# Side-chain swaps in a minibinder against a Colletotrichum nucleoside 2-deoxyribosyltransferase

A helical arginine, flanked by an alanine and a phenylalanine, marked the binding site on the target, a nucleoside 2-deoxyribosyltransferase from Colletotrichum. The binder was a 66-residue miniprotein. All structures and effects described here were computed, and none was confirmed by experiment.

Target sequence: MQDVSSSQSRVILPLSKPSATEPAGKSVFLAGTTSKKDWRKDLIESIAHLPITIFNPFRPDWDSTWREDISDTRFKEQVEWELEMQERTDIVVVYFEAGTEAHISLLELGLCARSGKAIVACPEGYKKRGNVQVVCARFGIPLLESYEDLRDELIRTLGN

Starting binder sequence: ESFDAFLARGPTMEDLQAFLRRQLRRGESAEELDRMFERYAAANGMTLPFAVEQQMERNRRILGLR

Structure prediction before any mutation:
């Protein structure tokens, strides 16, 4: 469609990094479940009109030749980029999807829980929902029950 | 219980929200509740200004304040 004169979101993929001195609006890292429905695409589309920076960890060249081991340089670089960008962003979105394992998303939640910048959705049907609930209560993290509520809360937070 | 003694116990954010609700019921001003949260945030390593502001707003919503 037309993407005209108005300010637009900027989507950053691995391994690109914005300059530390770059003036910018708020930034968001999209952590969370990898699933068949591309929730990140839908979320990015719904906030595309805002003057924000969005870090999307999606790696289009990921395939079955990658070893998930520190000895694989591609894997190590990906994880290091994810950690660095999560540290630099204003908001870390963590979406859990029912029927997924989301082991890395649990780790990422733990790493950012004390910062105050996490926004979490964890619907009924996610196996470790109870652990997510307790962590979010302990650290005052907004915990939503659906993707749609997560989207709405993110938009509210970005509009402040 | 004094706020200093409260902080010394290592409270969670959930504990803080309950403490603030008790102070609000006893007539404490919203401004003082914000100052208590700011001290809590500093004591717990929450130092990013945007994150602190957002949590303060969330706490106000939980307490029924603006």

In the starting model, binder Thr12, Met13 and Glu14 lay along target residues 137–140, where Met13 formed a backbone hydrogen bond with that arginine, Arg138. From the binder's fourth helix, Phe50 packed against target Lys26, Asp90, Ile91 and Thr157, and Ala51 against target Gly116 and Lys117. Later residues of this helix reached target Gly140, Pro142, Glu153 and Asn160.

Each step made swaps in the working design, the best binder up to that point, and was judged against it. Swaps were carried forward only where stated.

## Step 1: Ala51Val and Gln55Asp

The predicted verdict on Ala51Val with Gln55Asp was greatly reduced binding. Ala51 had sat against target Gly116 and Lys117, and Gln55 had hydrogen-bonded to the backbone of target Gly140. The variant could not be placed reliably. A branched valine may have crowded the target loop, or aspartate may have been unable to donate the bond that glutamine supplied.

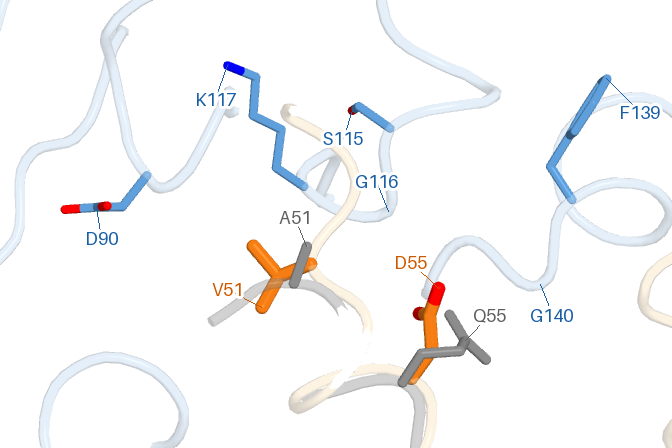
Ala51Val and Gln55Asp, laid onto the earlier pose near target Gly116, Lys117 and Gly140, with old side chains gray, new ones orange and target residues blue. These views use one predicted model apiece and draw its polar contacts as dashes; some don't hold up in repeat predictions, and the text doesn't count them.

## Step 2: Gln17His and Arg61Tyr

As far as predicted binding went, Gln17His with Arg61Tyr was highly detrimental. Gln17, in the second helix, had no persistent target contact, whereas Arg61 had formed a salt bridge with target Glu153 while lying near the like-charged Arg156. Tyrosine could not supply that ion pair, but with no dependable pose the cause remained open.

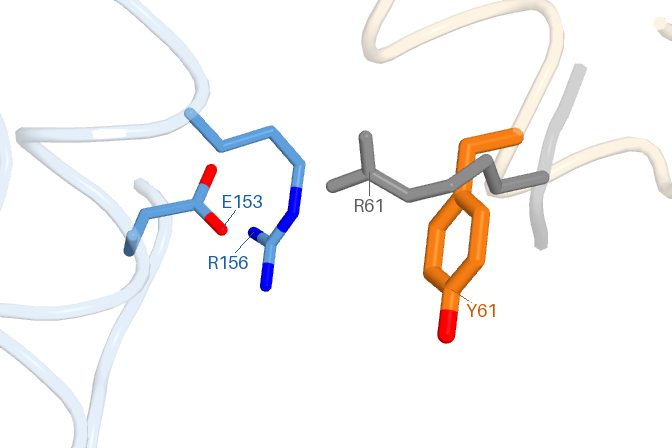
Arg61Tyr with target Glu153 and Arg156.

## Step 3: Gln17Thr and Met46Leu

Modelled binding by the Gln17Thr, Met46Leu variant resembled that of the working design. Thr17 stayed clear of the target, and Leu46, like the loop methionine before it, only grazed target residues 114–116. Hydrogen bonds from binder Gln54 and Glu57 to target Asn160, and from Gln55 to target Gly140, disappeared, suggesting that they contributed little.

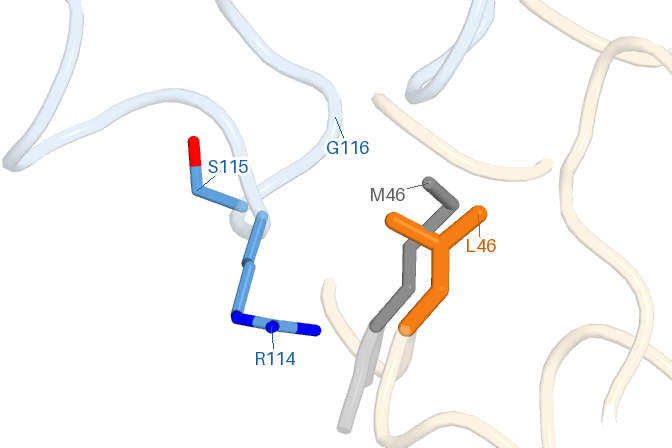
Met46Leu with target Arg114, Ser115 and Gly116.

## Step 4: Gln17Arg and Leu48His

Gln17Arg and Leu48His were introduced, and the predicted outcome was an improvement. Leu48, in the loop before the fourth helix, had only packed against target Lys117. Histidine kept that contact and also packed against and hydrogen-bonded to target Asp90, plausibly a better match for a charged surface. Arg17 brushed target Gly140, and binder Arg58 gained a salt bridge with target Glu153. Both swaps entered the working design, their contributions unseparated.

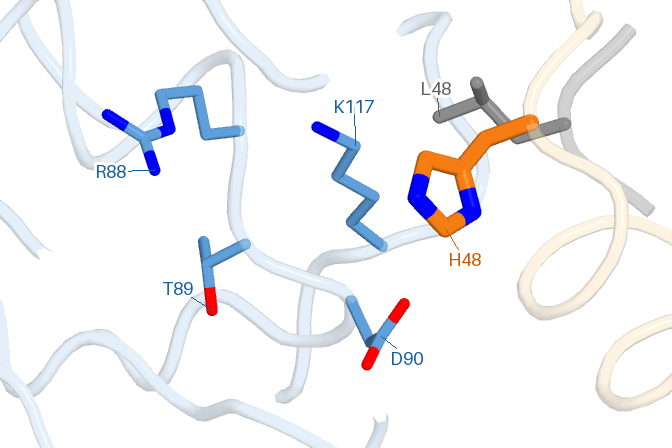
Leu48His with target Arg88, Thr89, Asp90 and Lys117.

## Step 5: His48Tyr and Gln54Asn

Predicted engagement of the target by the His48Tyr, Gln54Asn variant waned. Tyr48 reproduced the histidine's contacts with target Asp90 and Lys117, and Asn54 still reached target Thr157 and Asn160. The losses lay next door: binder Phe50 left target Thr157, and Ala51 left target Lys117. The bulkier ring or the shorter amide may have unseated the start of the helix.

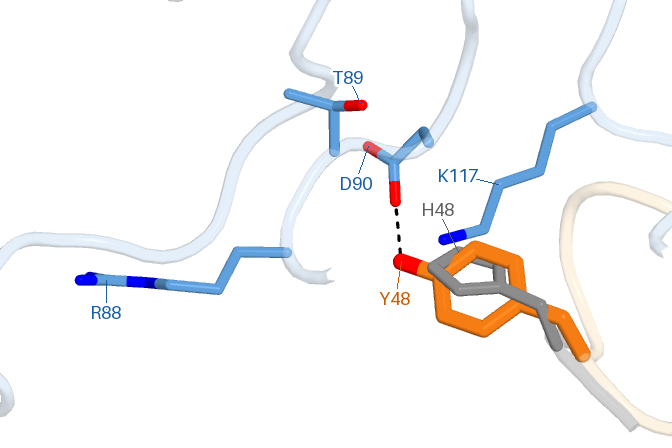
His48Tyr with target Arg88, Thr89, Asp90 and Lys117.

## Step 6: Phe50Val and Ala51Ile

For Phe50Val with Ala51Ile, the computed verdict was much weaker binding. No trustworthy pose emerged. Valine was probably too short to span target Lys26, Asp90, Ile91 and Thr157 as phenylalanine had, while isoleucine added branched bulk where alanine had met target Gly116 and Lys117. Either could have sufficed.

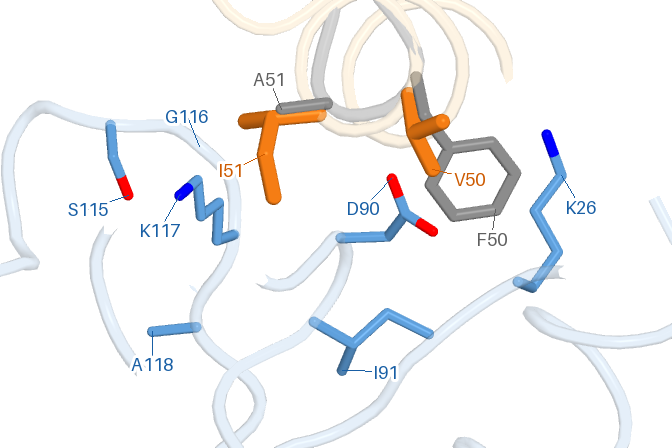
Phe50Val and Ala51Ile, laid onto the earlier pose near target Lys26, Asp90, Ile91, Gly116 and Lys117.

## Step 7: Glu14Tyr and Phe50Tyr

In terms of expected binding, Glu14Tyr with Phe50Tyr was severely detrimental. Glu14, in the second helix, had packed against target Ala137, and the variant's position on the target was uncertain. The added hydroxyl at position 50 may have fitted poorly near target Ile91, although the new ring at position 14 could equally have interfered.

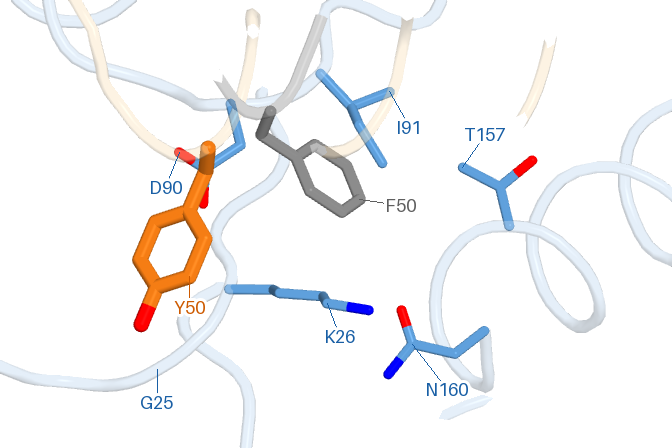
Phe50Tyr with target Lys26, Asp90, Ile91 and Thr157.

## Step 8: Ala51Pro and Arg61His

Predicted binding by the Ala51Pro, Arg61His variant trailed that of the working design. The pose shifted, with Pro51 against target Asp90 and Lys117 instead of Gly116 and Lys117, and binder His48 lost its hold on Asp90. His61 made no lasting contact, ending the arginine's closeness to target Arg156. New backbone bonds from binder Pro11 to target Arg114 and from Glu14 to target Arg138, the latter replacing that of Met13, apparently did not compensate.

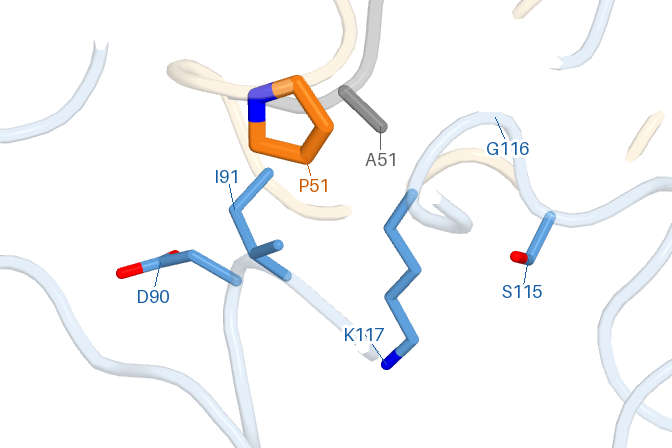
Ala51Pro with target Asp90, Ile91, Gly116 and Lys117.

## Step 9: Glu14Arg and His48Ser

The binder received Glu14Arg and His48Ser, and the computed result was better binding. Whereas Glu14 had touched target Ala137, Arg14 packed against target Arg138 despite their like charges, and took over the backbone bond from Met13. Ser48 gave up target Lys117 but kept the hydrogen bond to Asp90, which therefore needed no ring.

Elsewhere, the backbones of binder Gly10 and Pro11 bonded to target Arg114, and Thr12 bonded to the Arg138 backbone. These gains seemingly outweighed the loss of Ala51 packing against target Gly116 and of the Gln55 bond to target Gly140. Both swaps were carried forward.

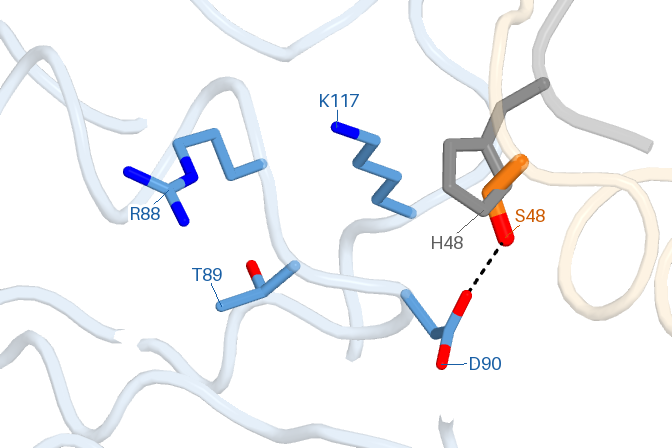
His48Ser with target Arg88, Thr89, Asp90 and Lys117.

## Step 10: Gln55Arg and Arg58Met

Modelled engagement by the Gln55Arg, Arg58Met variant weakened. Gln55 had by then only skimmed target Gly116 and Gly140, whereas Arg55 bonded to the backbones of target Gly116 and Ala118 and packed against Gly116 and Pro142. Met58 preserved the old arginine's packing against Pro142, and binder Phe50 gained target Leu158. These richer contacts did not explain the decline.

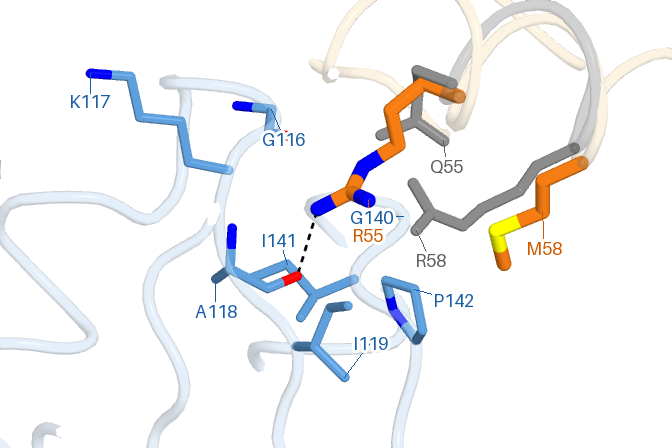
Gln55Arg and Arg58Met with target Gly116, Ala118, Gly140 and Pro142.

## Step 11: Gly10Tyr and Gln55Asn

The verdict on Gly10Tyr with Gln55Asn was improved predicted binding. Tyr10 retained the loop's backbone bond to target Arg114 and added packing against it, a contact suited to an aromatic ring and an arginine's flat, charged group. Asn55 replaced glutamine's glancing contacts with a hydrogen bond to the target Gly116 backbone. Either may have helped, and both joined the working design.

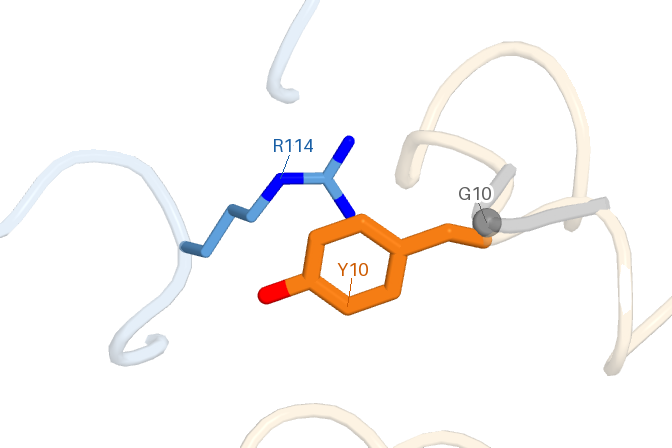
Gly10Tyr with target Arg114.

## Step 12: Arg14Lys and Asn44Thr

For modelled binding, Arg14Lys with Asn44Thr was strongly detrimental. Lys14 kept both the backbone bond and the packing with target Arg138. Asn44, in the third helix, had hydrogen-bonded to target Arg114, but Thr44 made no stable contact. That lost bond was the likelier cause, though the swaps were not tested separately.

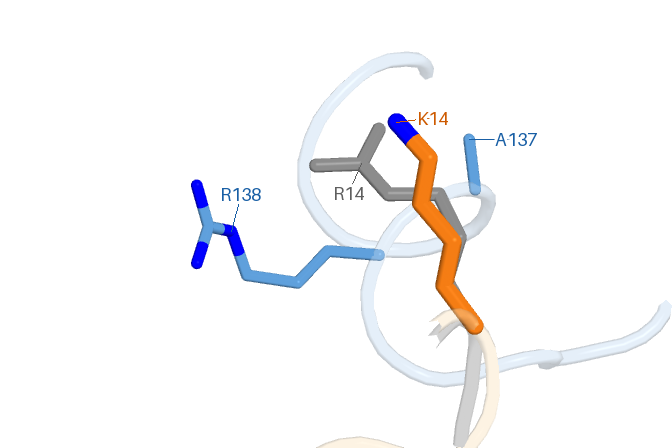
Arg14Lys with target Ala137 and Arg138.

## Step 13: Arg17His and Asn55Asp

Computed binding by the Arg17His, Asn55Asp variant fell far behind that of the working design. His17 lost the arginine's faint contact with target Gly140. Asp55 packed against target Gly116 without bonding to its backbone, as expected if the amide had donated to a carbonyl, and binder Met46 also left Gly116. Both new residues had appeared in earlier steep declines, so neither could be singled out.

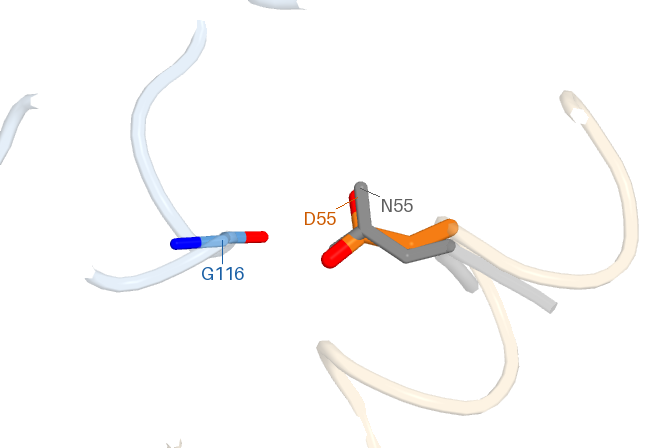
Asn55Asp with target Gly116.

## Step 14: Tyr10Arg and Met13Phe

Tyr10Arg and Met13Phe were made together, and the predicted outcome was a steep decline. Phe13 packed against target Phe139 and Gly140 as methionine had, and gained a backbone bond to Arg138. Arg10, however, lost all of tyrosine's contact with target Arg114, perhaps through charge repulsion. Binder Pro11 also released Arg114, and Thr12 lost its Arg138 bond and Phe139 packing. New bonds from binder Arg58 to target Glu153 and Thr157 apparently did not offset this.

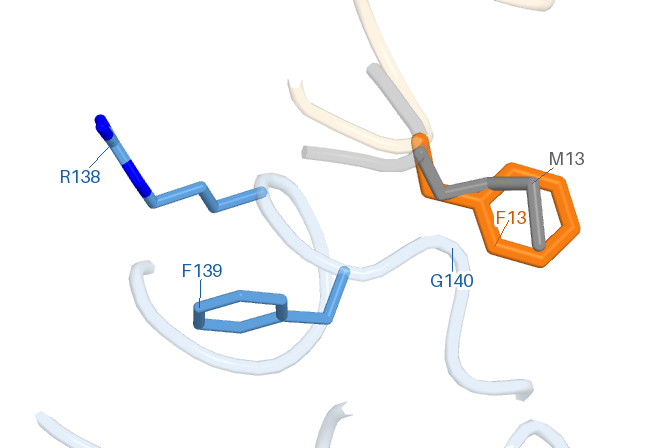
Met13Phe with target Arg138, Phe139 and Gly140.

## Step 15: Arg17Ser and Phe50Trp

Expected engagement by the Arg17Ser, Phe50Trp variant dropped sharply. No reliable pose was found. Because Arg17 had scarcely reached target Gly140, the simpler inference was that tryptophan overfilled the space among target Lys26, Asp90, Ile91 and Thr157, although a role for serine was not excluded.

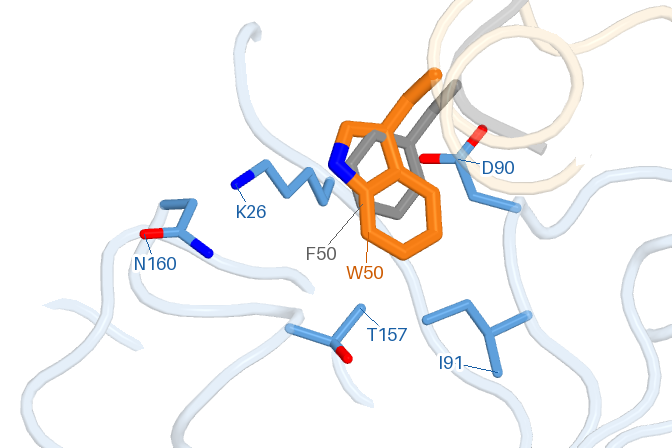
Phe50Trp with target Lys26, Asp90, Ile91 and Thr157.

## Step 16: Pro11Val and Tyr40Phe

On Pro11Val with Tyr40Phe, the modelled verdict was reduced binding. Val11 kept proline's backbone bond to target Arg114, but binder Tyr10 exchanged its backbone bond for one through its side chain. Phe40, in the third helix, lost tyrosine's marginal contact with Arg114. A looser loop or the missing hydroxyl may have disturbed the arrangement around this arginine.

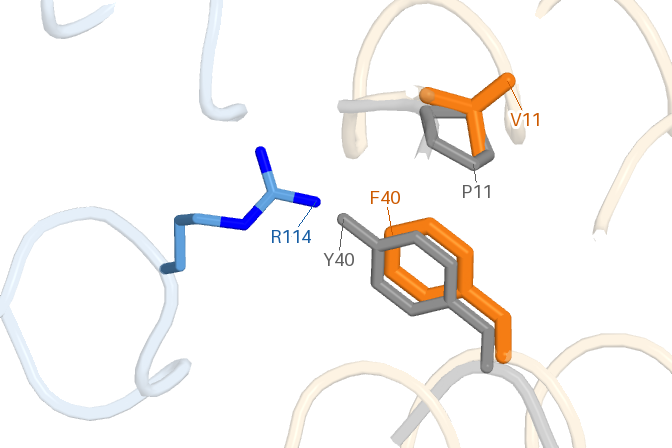
Pro11Val and Tyr40Phe with target Arg114.

## Step 17: Met46Tyr and Phe50Met

As far as predicted binding went, Met46Tyr with Phe50Met was neutral. Tyr46 packed against target Ser115 and Gly116 as methionine had, and binder Ala51 regained Gly116. Met50 reached the same target residues as phenylalanine, suggesting that a flexible, nonpolar side chain of similar size could replace the ring.

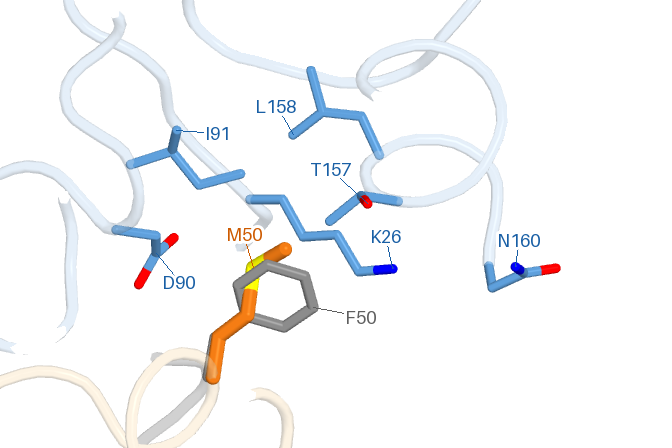
Phe50Met with target Lys26, Asp90, Ile91 and Thr157.

## The resulting design

The best design was that of step 11, which differed from the start by Gly10Tyr, Glu14Arg, Gln17Arg, Leu48Ser and Gln55Asn. Its interface was modelled with confidence, and its predicted binding was far better than that of the starting binder.

Final binder sequence: ESFDAFLARYPTMRDLRAFLRRQLRRGESAEELDRMFERYAAANGMTSPFAVEQNMERNRRILGLR

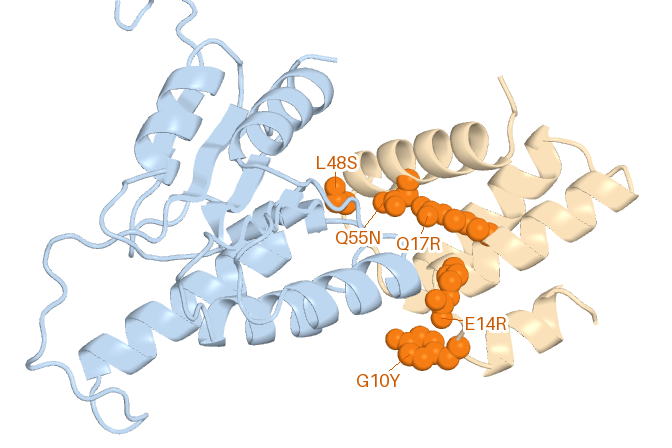
The final complex, with the target pale blue, the binder pale orange and side chains that differ from the start as orange spheres.

## What the predictions favored

Since all swaps came in pairs, each preference was an inference. The predictions favored holding target Arg114 through the backbones of binder Tyr10 and Pro11, the Tyr10 ring and the Asn44 amide. Along target residues 138–140, they favored hydrogen bonds to the main chain from binder Thr12 and Arg14, with nonpolar packing from Met13.

At binder position 50, they favored phenylalanine or methionine against target Lys26, Asp90, Ile91 and Thr157, with a small alanine at 51 beside target Lys117. Position 48 suited a hydrogen-bonding partner for target Asp90, serine being sufficient, and position 55 a short, neutral amide facing the target Gly116 backbone. Position 46 tolerated several bulky side chains.

The predictions disfavored variants with valine, tyrosine or tryptophan at 50, branched residues or proline at 51, aspartate at 55, histidine at 17, arginine at 10 or threonine at 44. Added contacts alone did not ensure better predicted binding, and every variant that lost bonds to target Arg114 fared worse.